# Side-chain changes in a nanobody designed against a CopG family protein

A tryptophan in a C-terminal helix rich in glutamate and arginine was the most distinctive residue of the site studied on the target, a CopG family ribbon-helix-helix protein from Actinomycetota. No binder was made or assayed, and all structures and binding effects are predictions.

Target sequence: MAGSKQFSVRVATPVFAALERRAREAGESRTALVERYIDEGLRLDAHPRIWFREAGAARRPAILGTRLDVWQVIETIRQNNNSVVEAAEYLEVPLGHVEACVGYYVEYKDEIDEWTAREQEAAEQAETAWRRSHELFA

Starting nanobody (VHH): EVQLVESGGGLVQTGGSLRLSCTASGSLIEFNYLGWYRQVPGTQYELVAGITLVGRKFYEDSVKGRFTISRDNAKNTLYLQMNSLKPEDTGMYYCAGYDYWDNEYSWGQGTQVTVSS

The two are predicted to dock like this:
């Protein structure tokens, strides 16, 4: 059930200027950026081992300080007998980091499943390109 | 700047087996894709087998059932087990990896596989 609420806040002038600069750099409206910051900030409070990294054209939930995306950790669990312990061993990360990804996934399952589907489609397209073009190696 | 070094190539008779190894100077989990490619003189490179970070494997049709790709993250090593070798499998075999973060390919120097009739 979609809905929204409007509210107003007063921010210091330097903060507003930084927000405007960041919105221009990101190619987002100021409103969209504020909404994203609020959402991500609340998620970070609830899931302190997760962060949102920019990789390529997207912002991705990932294990803080790594290149491991939440969707990759979840799929690794599936590929390792649905075992968080085996996934942690495979990825060479602490068990607690894998458990943090599971906690995030429980709350944001649909978003992570969409990431998984999108990345699986992208991997299939990349494999096809590898098969058709030796220019990948020039 | 991860470097990849292949080994395990050689001369083998038809029906024989070889195991190729590819050792990385850094962690394999930094690659979103790893794969083995081969080139027969006078032809283009072709993907032989690939493996993703999460462990999904892909094979060229002509090697399915005969070749197995695998990885050992603790040893930073990618493997290609080649069974039931045919003369058509002769070529230079290369290990390659793709890093989404840097949008870069890493490519080894190759190891020669020769299958005699």
């Amino acid at each position: 059930m979609a809905g929204s609420k409007q509210f107003s806040v007063r921010v210091a002038t330097p903060v507003f200027a930084a927000l405007e600069r960041r919105a221009r750099e990101a190619g987002e409206s100021r409103t969209a950026l504020v909404e994203r910051y609020i959402d991500e900030g609340l998620r970070l409070d609830a899931h302190p081992r997760i962060w949102f990294r920019e990789a390529g054209a997207a912002r991705r939930p990932a294990i803080l300080g790594t290149r491991l995306d939440v969707w990759q950790v979840i799929e690794t669990i599936r590929q390792n007998n649905n075992s968080v312990v085996e996934a942690a061993e495979y990825l060479e990360v602490p068990l607690g980091h894998v458990e943090a990804c599971v906690g995030y996934y429980v709350e944001y399952k649909d978003e992570i499943d969409e990431w998984t589907a999108r990345e699986q489609e992208a991997a299939e397209q990349a494999e096809t390109a590898w098969r058709r073009s030796h220019e990948l190696f020039a | 700047e991860v470097q990849l070094v292949e080994s395990g190539g050689g001369l083998v008779q038809t029906g024989g087996s070889l195991r190729l190894s590819c050792t990385a100077s850094g962690s394999l989990i930094e690659f979103n894709y790893l794969g083995w490619y081969r080139q027969v003189p006078g032809t283009q490179y072709e993907l032989v087998a690939g493996i993703t970070l999460v462990g999904r494997k892909f094979y060229e049709d002509s090697v399915k059932g005969r070749f197995t790709i695998s990885r050992d993250n603790a040893k930073n090593t990618l493997y290609l087990q080649m069974n039931s070798l045919k003369p058509e499998d002769t070529g230079m075999y290369y290990c390659a990896g793709y890093d989404y973060w840097d949008n870069e390919y890493s490519w080894g120097q190759g190891t020669q596989v020769t299958v005699s009739s």

Numbering is sequential along each chain, not by an antibody scheme. Each step changed the template, the best design so far, and only improvements were carried forward. Changed residues belong to the binder, and the partners they touched belong to the target.

1. L53F/Y105F altered CDR2 and CDR3 of the starting design, which could not be placed reliably on the target. The resulting binder was predicted to grip less firmly than the template. Its placement was also uncertain, so contacts offered no explanation.

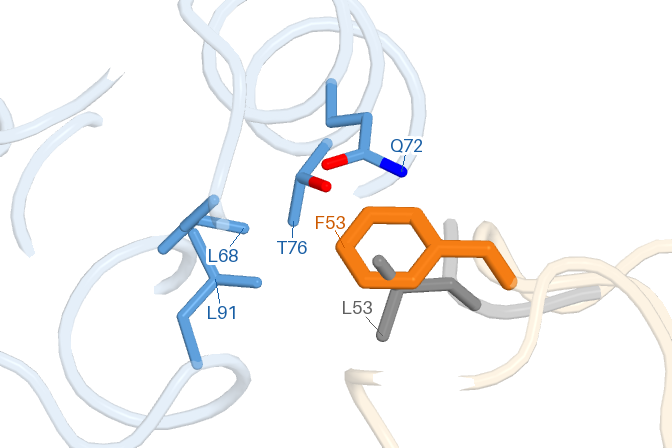
L53F is shown near target Leu68, Gln72, Thr76 and Leu91, with the old side chain gray, the new one orange and target residues blue. Throughout, dashed lines are the polar contacts of just the one model drawn; the discussion ignores those that don't recur across predictions.

2. T52A/Y59L replaced two CDR2 residues with no established partners. Against the template, predicted binding was about unchanged. Removing their hydroxyl groups did not settle the binding mode.

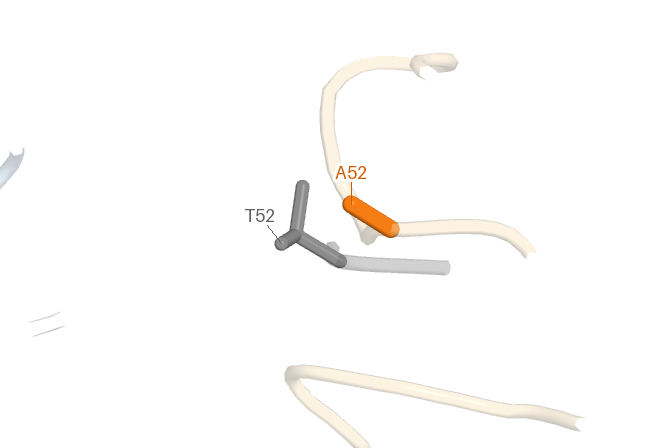
T52A is shown with no target residue close enough to be drawn.

3. F58R/Y105S replaced aromatic residues in CDR2 and CDR3, again without known contacts. The modelled complex seemed far more tightly bound and became the template. A defined pose emerged, in which Arg58 formed a salt bridge with Glu124 and Ser105 lay against Trp130 and hydrogen-bonded to it. Charge pairing and a smaller neighbor for the tryptophan may both have helped.

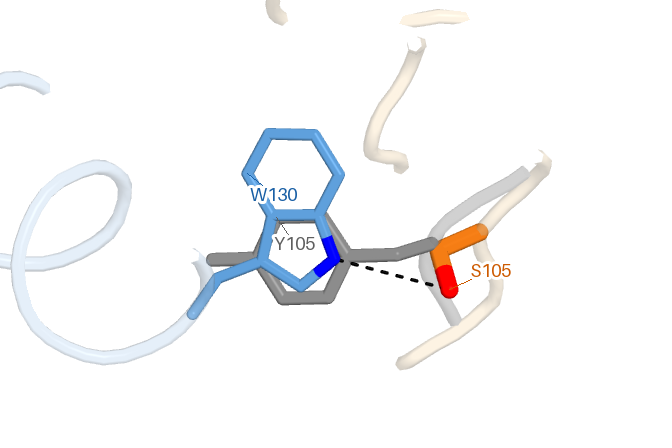
Y105S is shown beside target Trp130, with the old binder laid onto the new pose.

4. Y33R/L53I changed CDR1 Tyr33, which rested against Glu127, and CDR2 Leu53, which made a backbone hydrogen bond to Tyr90. The variant was predicted to bind far less strongly. It no longer had a dependable pose, so there was no evidence that arginine paired with the glutamate, and neither change could be singled out.

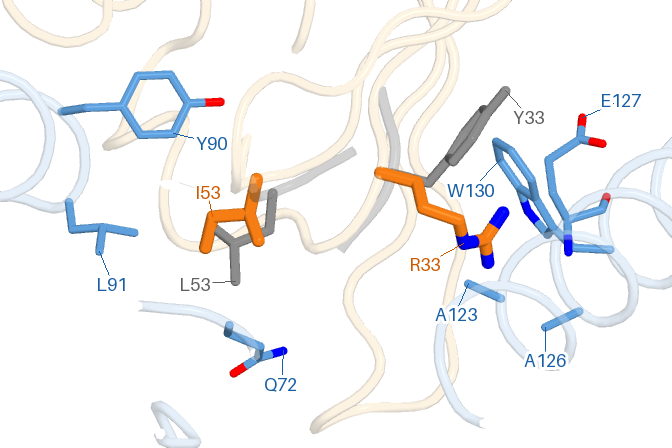
Y33R/L53I is shown laid onto the earlier design's pose, near target Gln72, Tyr90, Leu91, Glu127 and Trp130.

5. G97R/Y100E altered CDR3, where Gly97 grazed Trp130 and Tyr100 covered Ala123 and Ala126. The pair pushed predicted binding sharply downward. Arg97 still only grazed Trp130, Glu100 sat near the like-charged Glu119, and binder Tyr37 lost its hydrogen bond to Glu127. Charge repulsion and uncovering of the alanine patch were likely contributors.

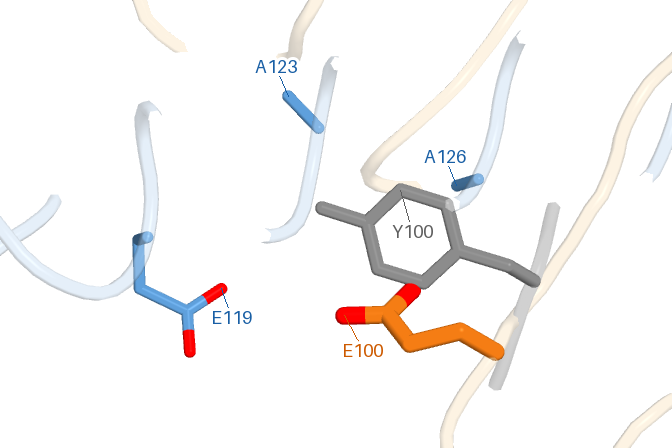
Y100E is shown with target Glu119, Ala123 and Ala126.

6. L53I/W101N changed Leu53, backbone-bonded to Tyr90, and CDR3 Trp101, which lay against Ala55 and Arg60. This yielded a much weaker predicted grip. Ile53 touched Gln72 but lacked the backbone bond, and Asn101 only brushed its surroundings. Asparagine was probably too small to cover the surface that the ring had occupied.

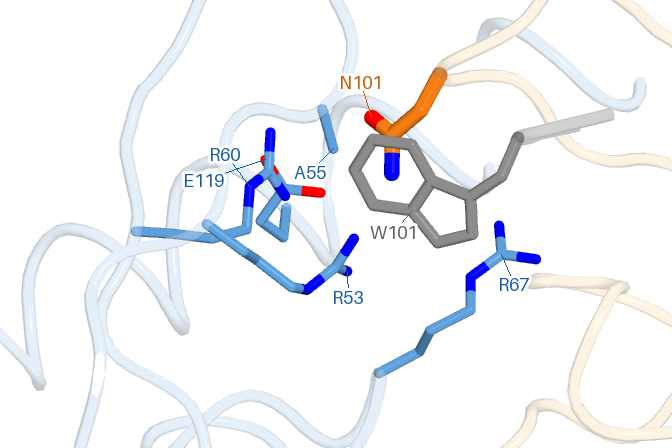
W101N is shown with target Arg53, Ala55, Arg60, Arg67 and Glu119.

7. L53V/D99Y changed the Tyr90-bonded Leu53 and CDR3 Asp99, which formed a salt bridge with Arg67. The variant was predicted to be a far poorer binder than the template. Val53, like isoleucine, touched Gln72 without the backbone bond, suggesting that branching next to the backbone fitted badly. Tyr99 leaned on Arg67 but could not offset its charge.

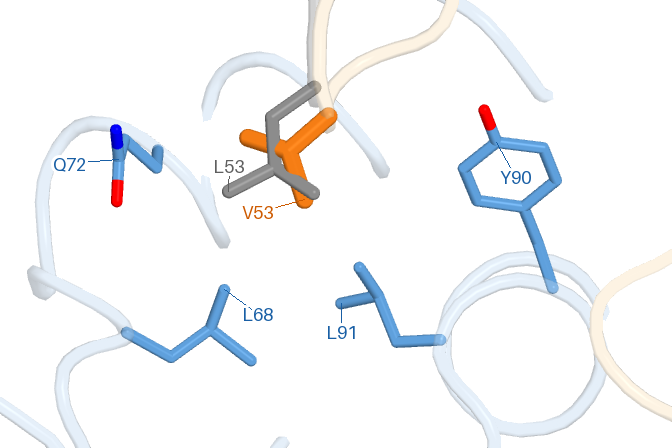
L53V is shown with target Leu68, Gln72, Tyr90 and Leu91.

8. L53Y/Y98F changed Leu53, with its bond to Tyr90, and CDR3 Tyr98, which contacted Ala126 and Trp130. The computed complex seemed far more loosely bound. No trustworthy pose remained, leaving the effects of added bulk at 53 and a lost hydroxyl at 98 unresolved.

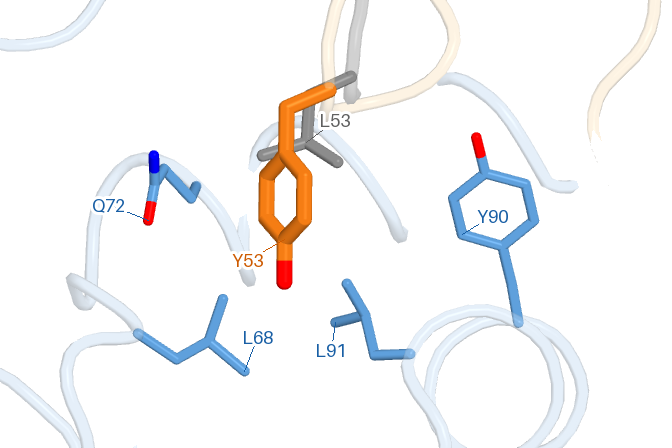
L53Y is shown with target Leu68, Gln72, Tyr90 and Leu91.

9. R56N/A96Q replaced CDR2 Arg56, which formed a salt bridge with Glu75 and a hydrogen bond to Gln120, and CDR3 Ala96, which touched Trp130. The variant was expected to bind much less strongly. Its position became uncertain. Asparagine lacks the reach and charge of arginine, a plausible cost, although Gln96 may also have contributed.

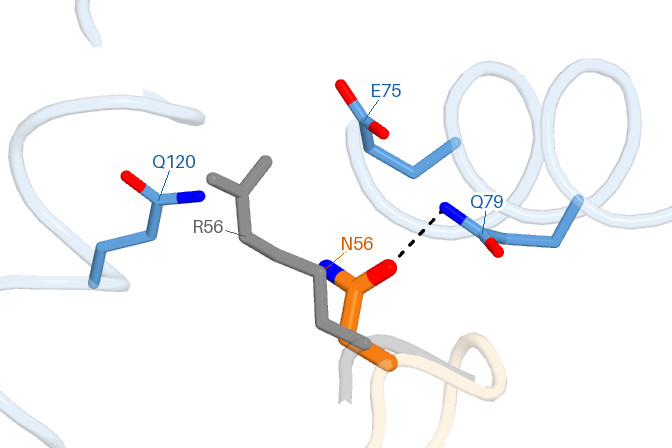
R56N is shown with target Glu75, Gln79 and Gln120.

10. V54F/S105E replaced CDR2 Val54, nestled against Gln72 and Glu75, and Ser105, hydrogen-bonded to Trp130. These changes drove predicted binding steeply downward. The binder could not be placed with confidence. Phenylalanine may have crowded the valine's site, or glutamate may have suited the tryptophan face poorly.

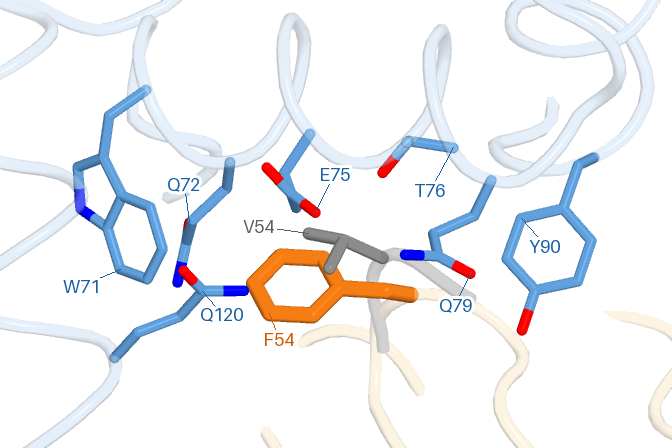
V54F is shown among target Trp71, Gln72, Glu75, Thr76, Gln79, Tyr90 and Gln120.

11. N32D/G55L changed CDR1 Asn32, which had no steady partner, and CDR2 Gly55, which scarcely reached Gln79 and Tyr90. The resulting binder was predicted to grip more firmly and became the template. Asp32 hydrogen-bonded to Gln72, Leu55 settled against Gln79 and Tyr90, and binder Ile29 and Leu53 gained contact with Leu91. Leucine probably filled space that glycine had left empty, though its share of the gain was not isolated.

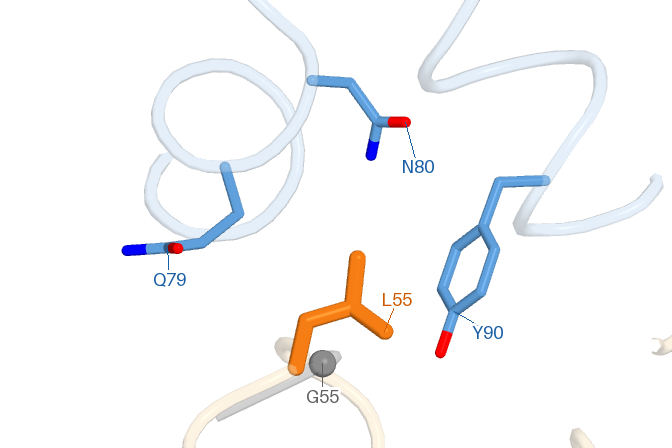
G55L is shown with target Gln79, Asn80 and Tyr90.

12. Y33G/A96Y changed Tyr33, then touching Glu127 and Trp130, and Ala96, also against Trp130. Relative to the template, the prediction was a poorer binder. Gly33 had no stable contact. Tyr96 kept the Trp130 contact and hydrogen-bonded to Glu127, while framework Tyr37 lost its own bond to that glutamate. The larger residue may simply have displaced an existing interaction.

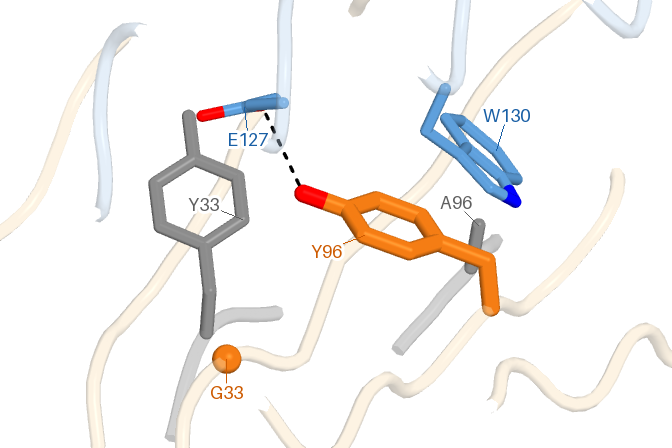
A96Y/Y33G is shown with target Glu127 and Trp130.

13. L55S/Y98R replaced Leu55, which contacted Gln79 and Tyr90, and Tyr98, which lay against Trp130. The modelled complex seemed more loosely bound. Arg98 still met Trp130, but Ser55 kept only Tyr90, and binder Val54 and Asn73 lost contact with Trp71 and Tyr90, respectively. Reduced nonpolar bulk at 55 may have loosened this region.

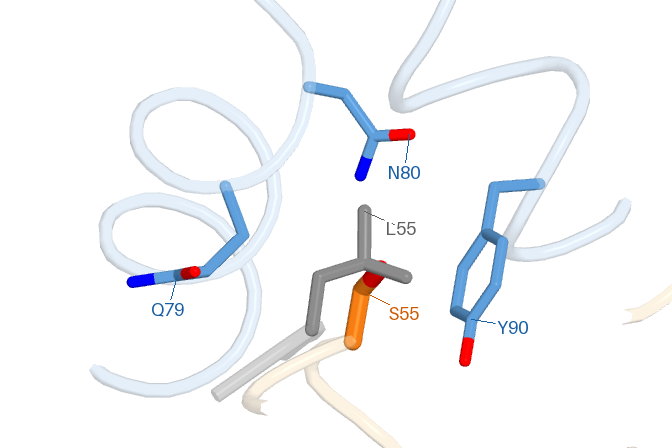
L55S is shown with target Gln79, Asn80 and Tyr90.

14. D32S/S105G changed Asp32, hydrogen-bonded to Gln72, and Ser105, which rested on Trp130. The variant was predicted to bind about as strongly as the template, which was retained. Ser32 found no steady partner and Gly105 barely reached Trp130. Neither original side chain therefore appeared essential, and small size may have mattered most at 105.

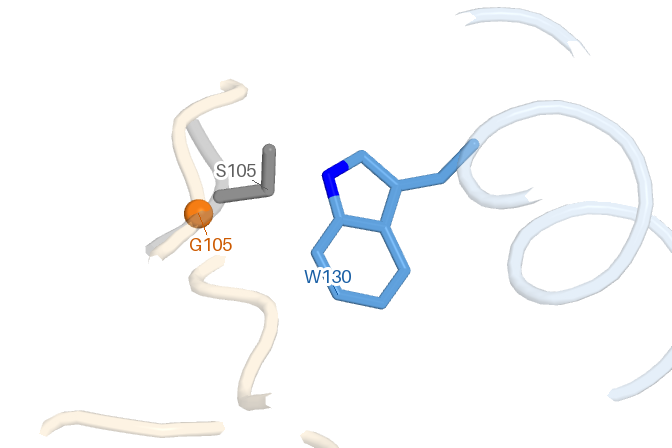
S105G is shown beside target Trp130.

15. L55F/R56K altered neighboring CDR2 residues, Leu55 against Gln79 and Tyr90, and Arg56 in its salt bridge with Glu75. Together they pushed predicted binding far downward. Phe55 kept the leucine's partners, but Lys56 lay against Gln79 without the salt bridge. Positive charge alone may not substitute for arginine's longer, forked side chain, although the bulkier Phe55 could share the blame.

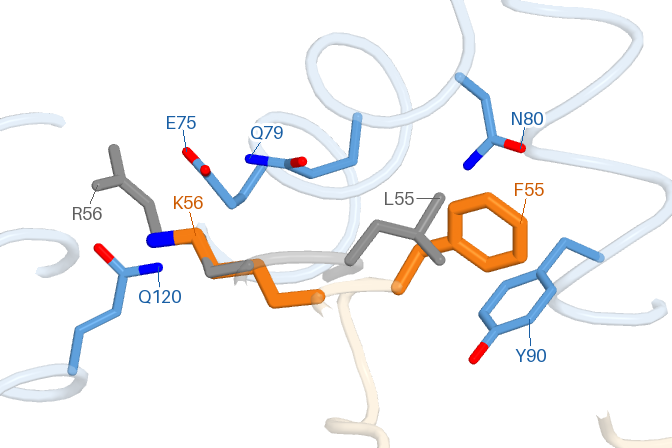
L55F/R56K is shown with target Glu75, Gln79, Asn80, Tyr90 and Gln120.

16. Y33S/W101Y replaced Tyr33, against Glu127 and Trp130, and Trp101, then against Arg53 and Arg67. This yielded a firmer predicted grip, and the variant became the template. Ser33 had no steady contact, whereas Tyr101 covered Ala55, Gly56 and Arg60 and hydrogen-bonded to Arg60 and Glu119. Framework Gln44 also gained a hydrogen bond to Arg132. Tyrosine probably suited this partly charged surface by combining a ring with a hydroxyl.

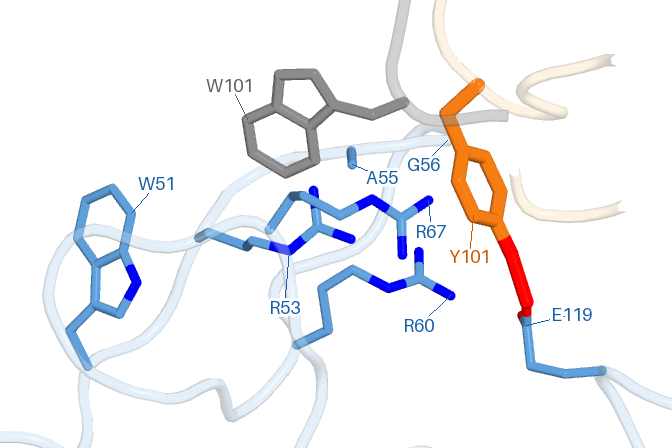
W101Y is shown with target Arg53, Ala55, Gly56, Arg60, Arg67 and Glu119.

17. L53F/Y100M changed Leu53, still bonded to Tyr90, and Tyr100, which spanned Ala123 and Ala126. The pair was predicted to leave a poorer binder. Phe53 kept the backbone bond and touched Leu68, Gln72 and Leu91, but binder Asp32 lost its links to Arg67 and Gln72. Met100 reached only Ala123. The new ring may have disturbed CDR1, while methionine covered less of the helix.

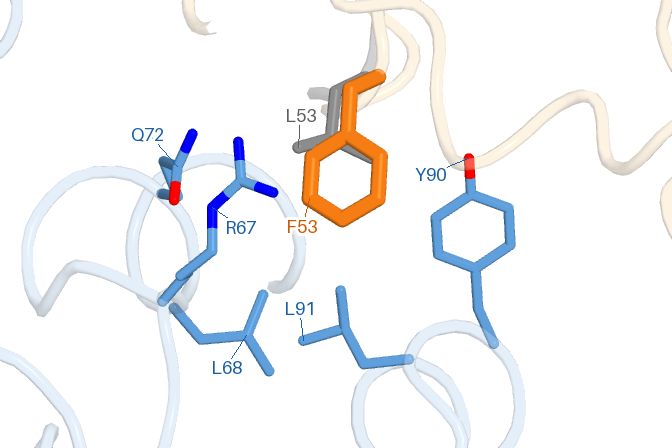
L53F is shown with target Arg67, Leu68, Gln72, Tyr90 and Leu91.

18. I29S/Y100E replaced CDR1 Ile29, which touched Leu91, and Tyr100 over the two alanines. The computed complex seemed much more loosely bound. Ser29 made no lasting contact, Glu100 again approached Glu119, and binder Asp32 lost its partners. Together with step 5, this suggested that an acid at 100 was repelled, probably compounded here by the lost hydrophobic contact.

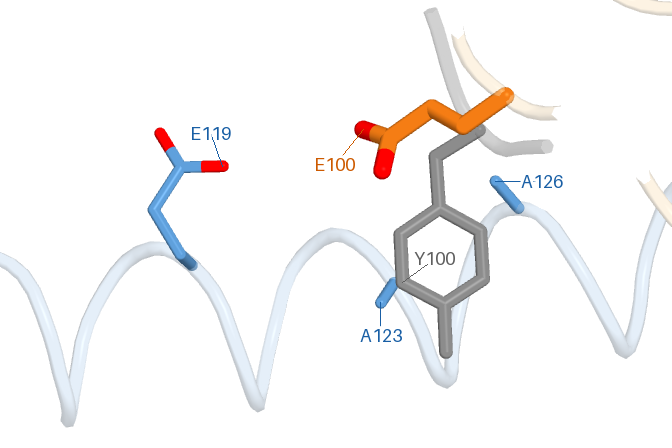
Y100E is shown near target Glu119, Ala123 and Ala126.

The best design overall came from step 16 and carried N32D/Y33S/G55L/F58R/W101Y/Y105S. It had a confidently modelled interface and was predicted to bind far better than the start.

Final sequence: EVQLVESGGGLVQTGGSLRLSCTASGSLIEFDSLGWYRQVPGTQYELVAGITLVLRKRYEDSVKGRFTISRDNAKNTLYLQMNSLKPEDTGMYYCAGYDYYDNESSWGQGTQVTVSS

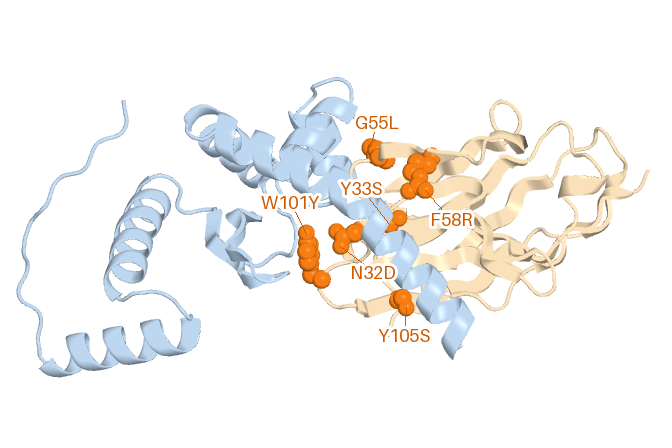
The whole final complex is shown with the target pale blue, the binder pale orange and side chains that differ from the start as orange spheres.

Because changes came in pairs, the preferences of single positions remained inferences. The predictions favored surrounding target Trp130 with binder Tyr37, Tyr98 and Trp107, plus small residues at 96 and 105. Framework Gln44 and Tyr45 extended this contact along the helix, while position 33 did not need a ring.

Near target Tyr90 and Leu91, the models favored moderate aliphatic side chains, namely binder Ile29, Leu53, Val54 and Leu55, supported by hydrogen bonds from framework Arg71 and Asn73. They also favored binder arginines at 56 and 58 near target Glu75, Gln120 and Glu124, although their salt bridges did not persist in the final model. Binder Asp99 paired with target Arg67, as did the more dispensable Asp32. Tyrosine was preferred at 100 over the target's alanine patch and at 101 against its Arg60 and Glu119.

The predictions argued against an acid at binder position 100, a small polar residue at 101, aromatic rings at 53 to 55, isoleucine or valine at 53, and replacement of Arg56 or Asp99.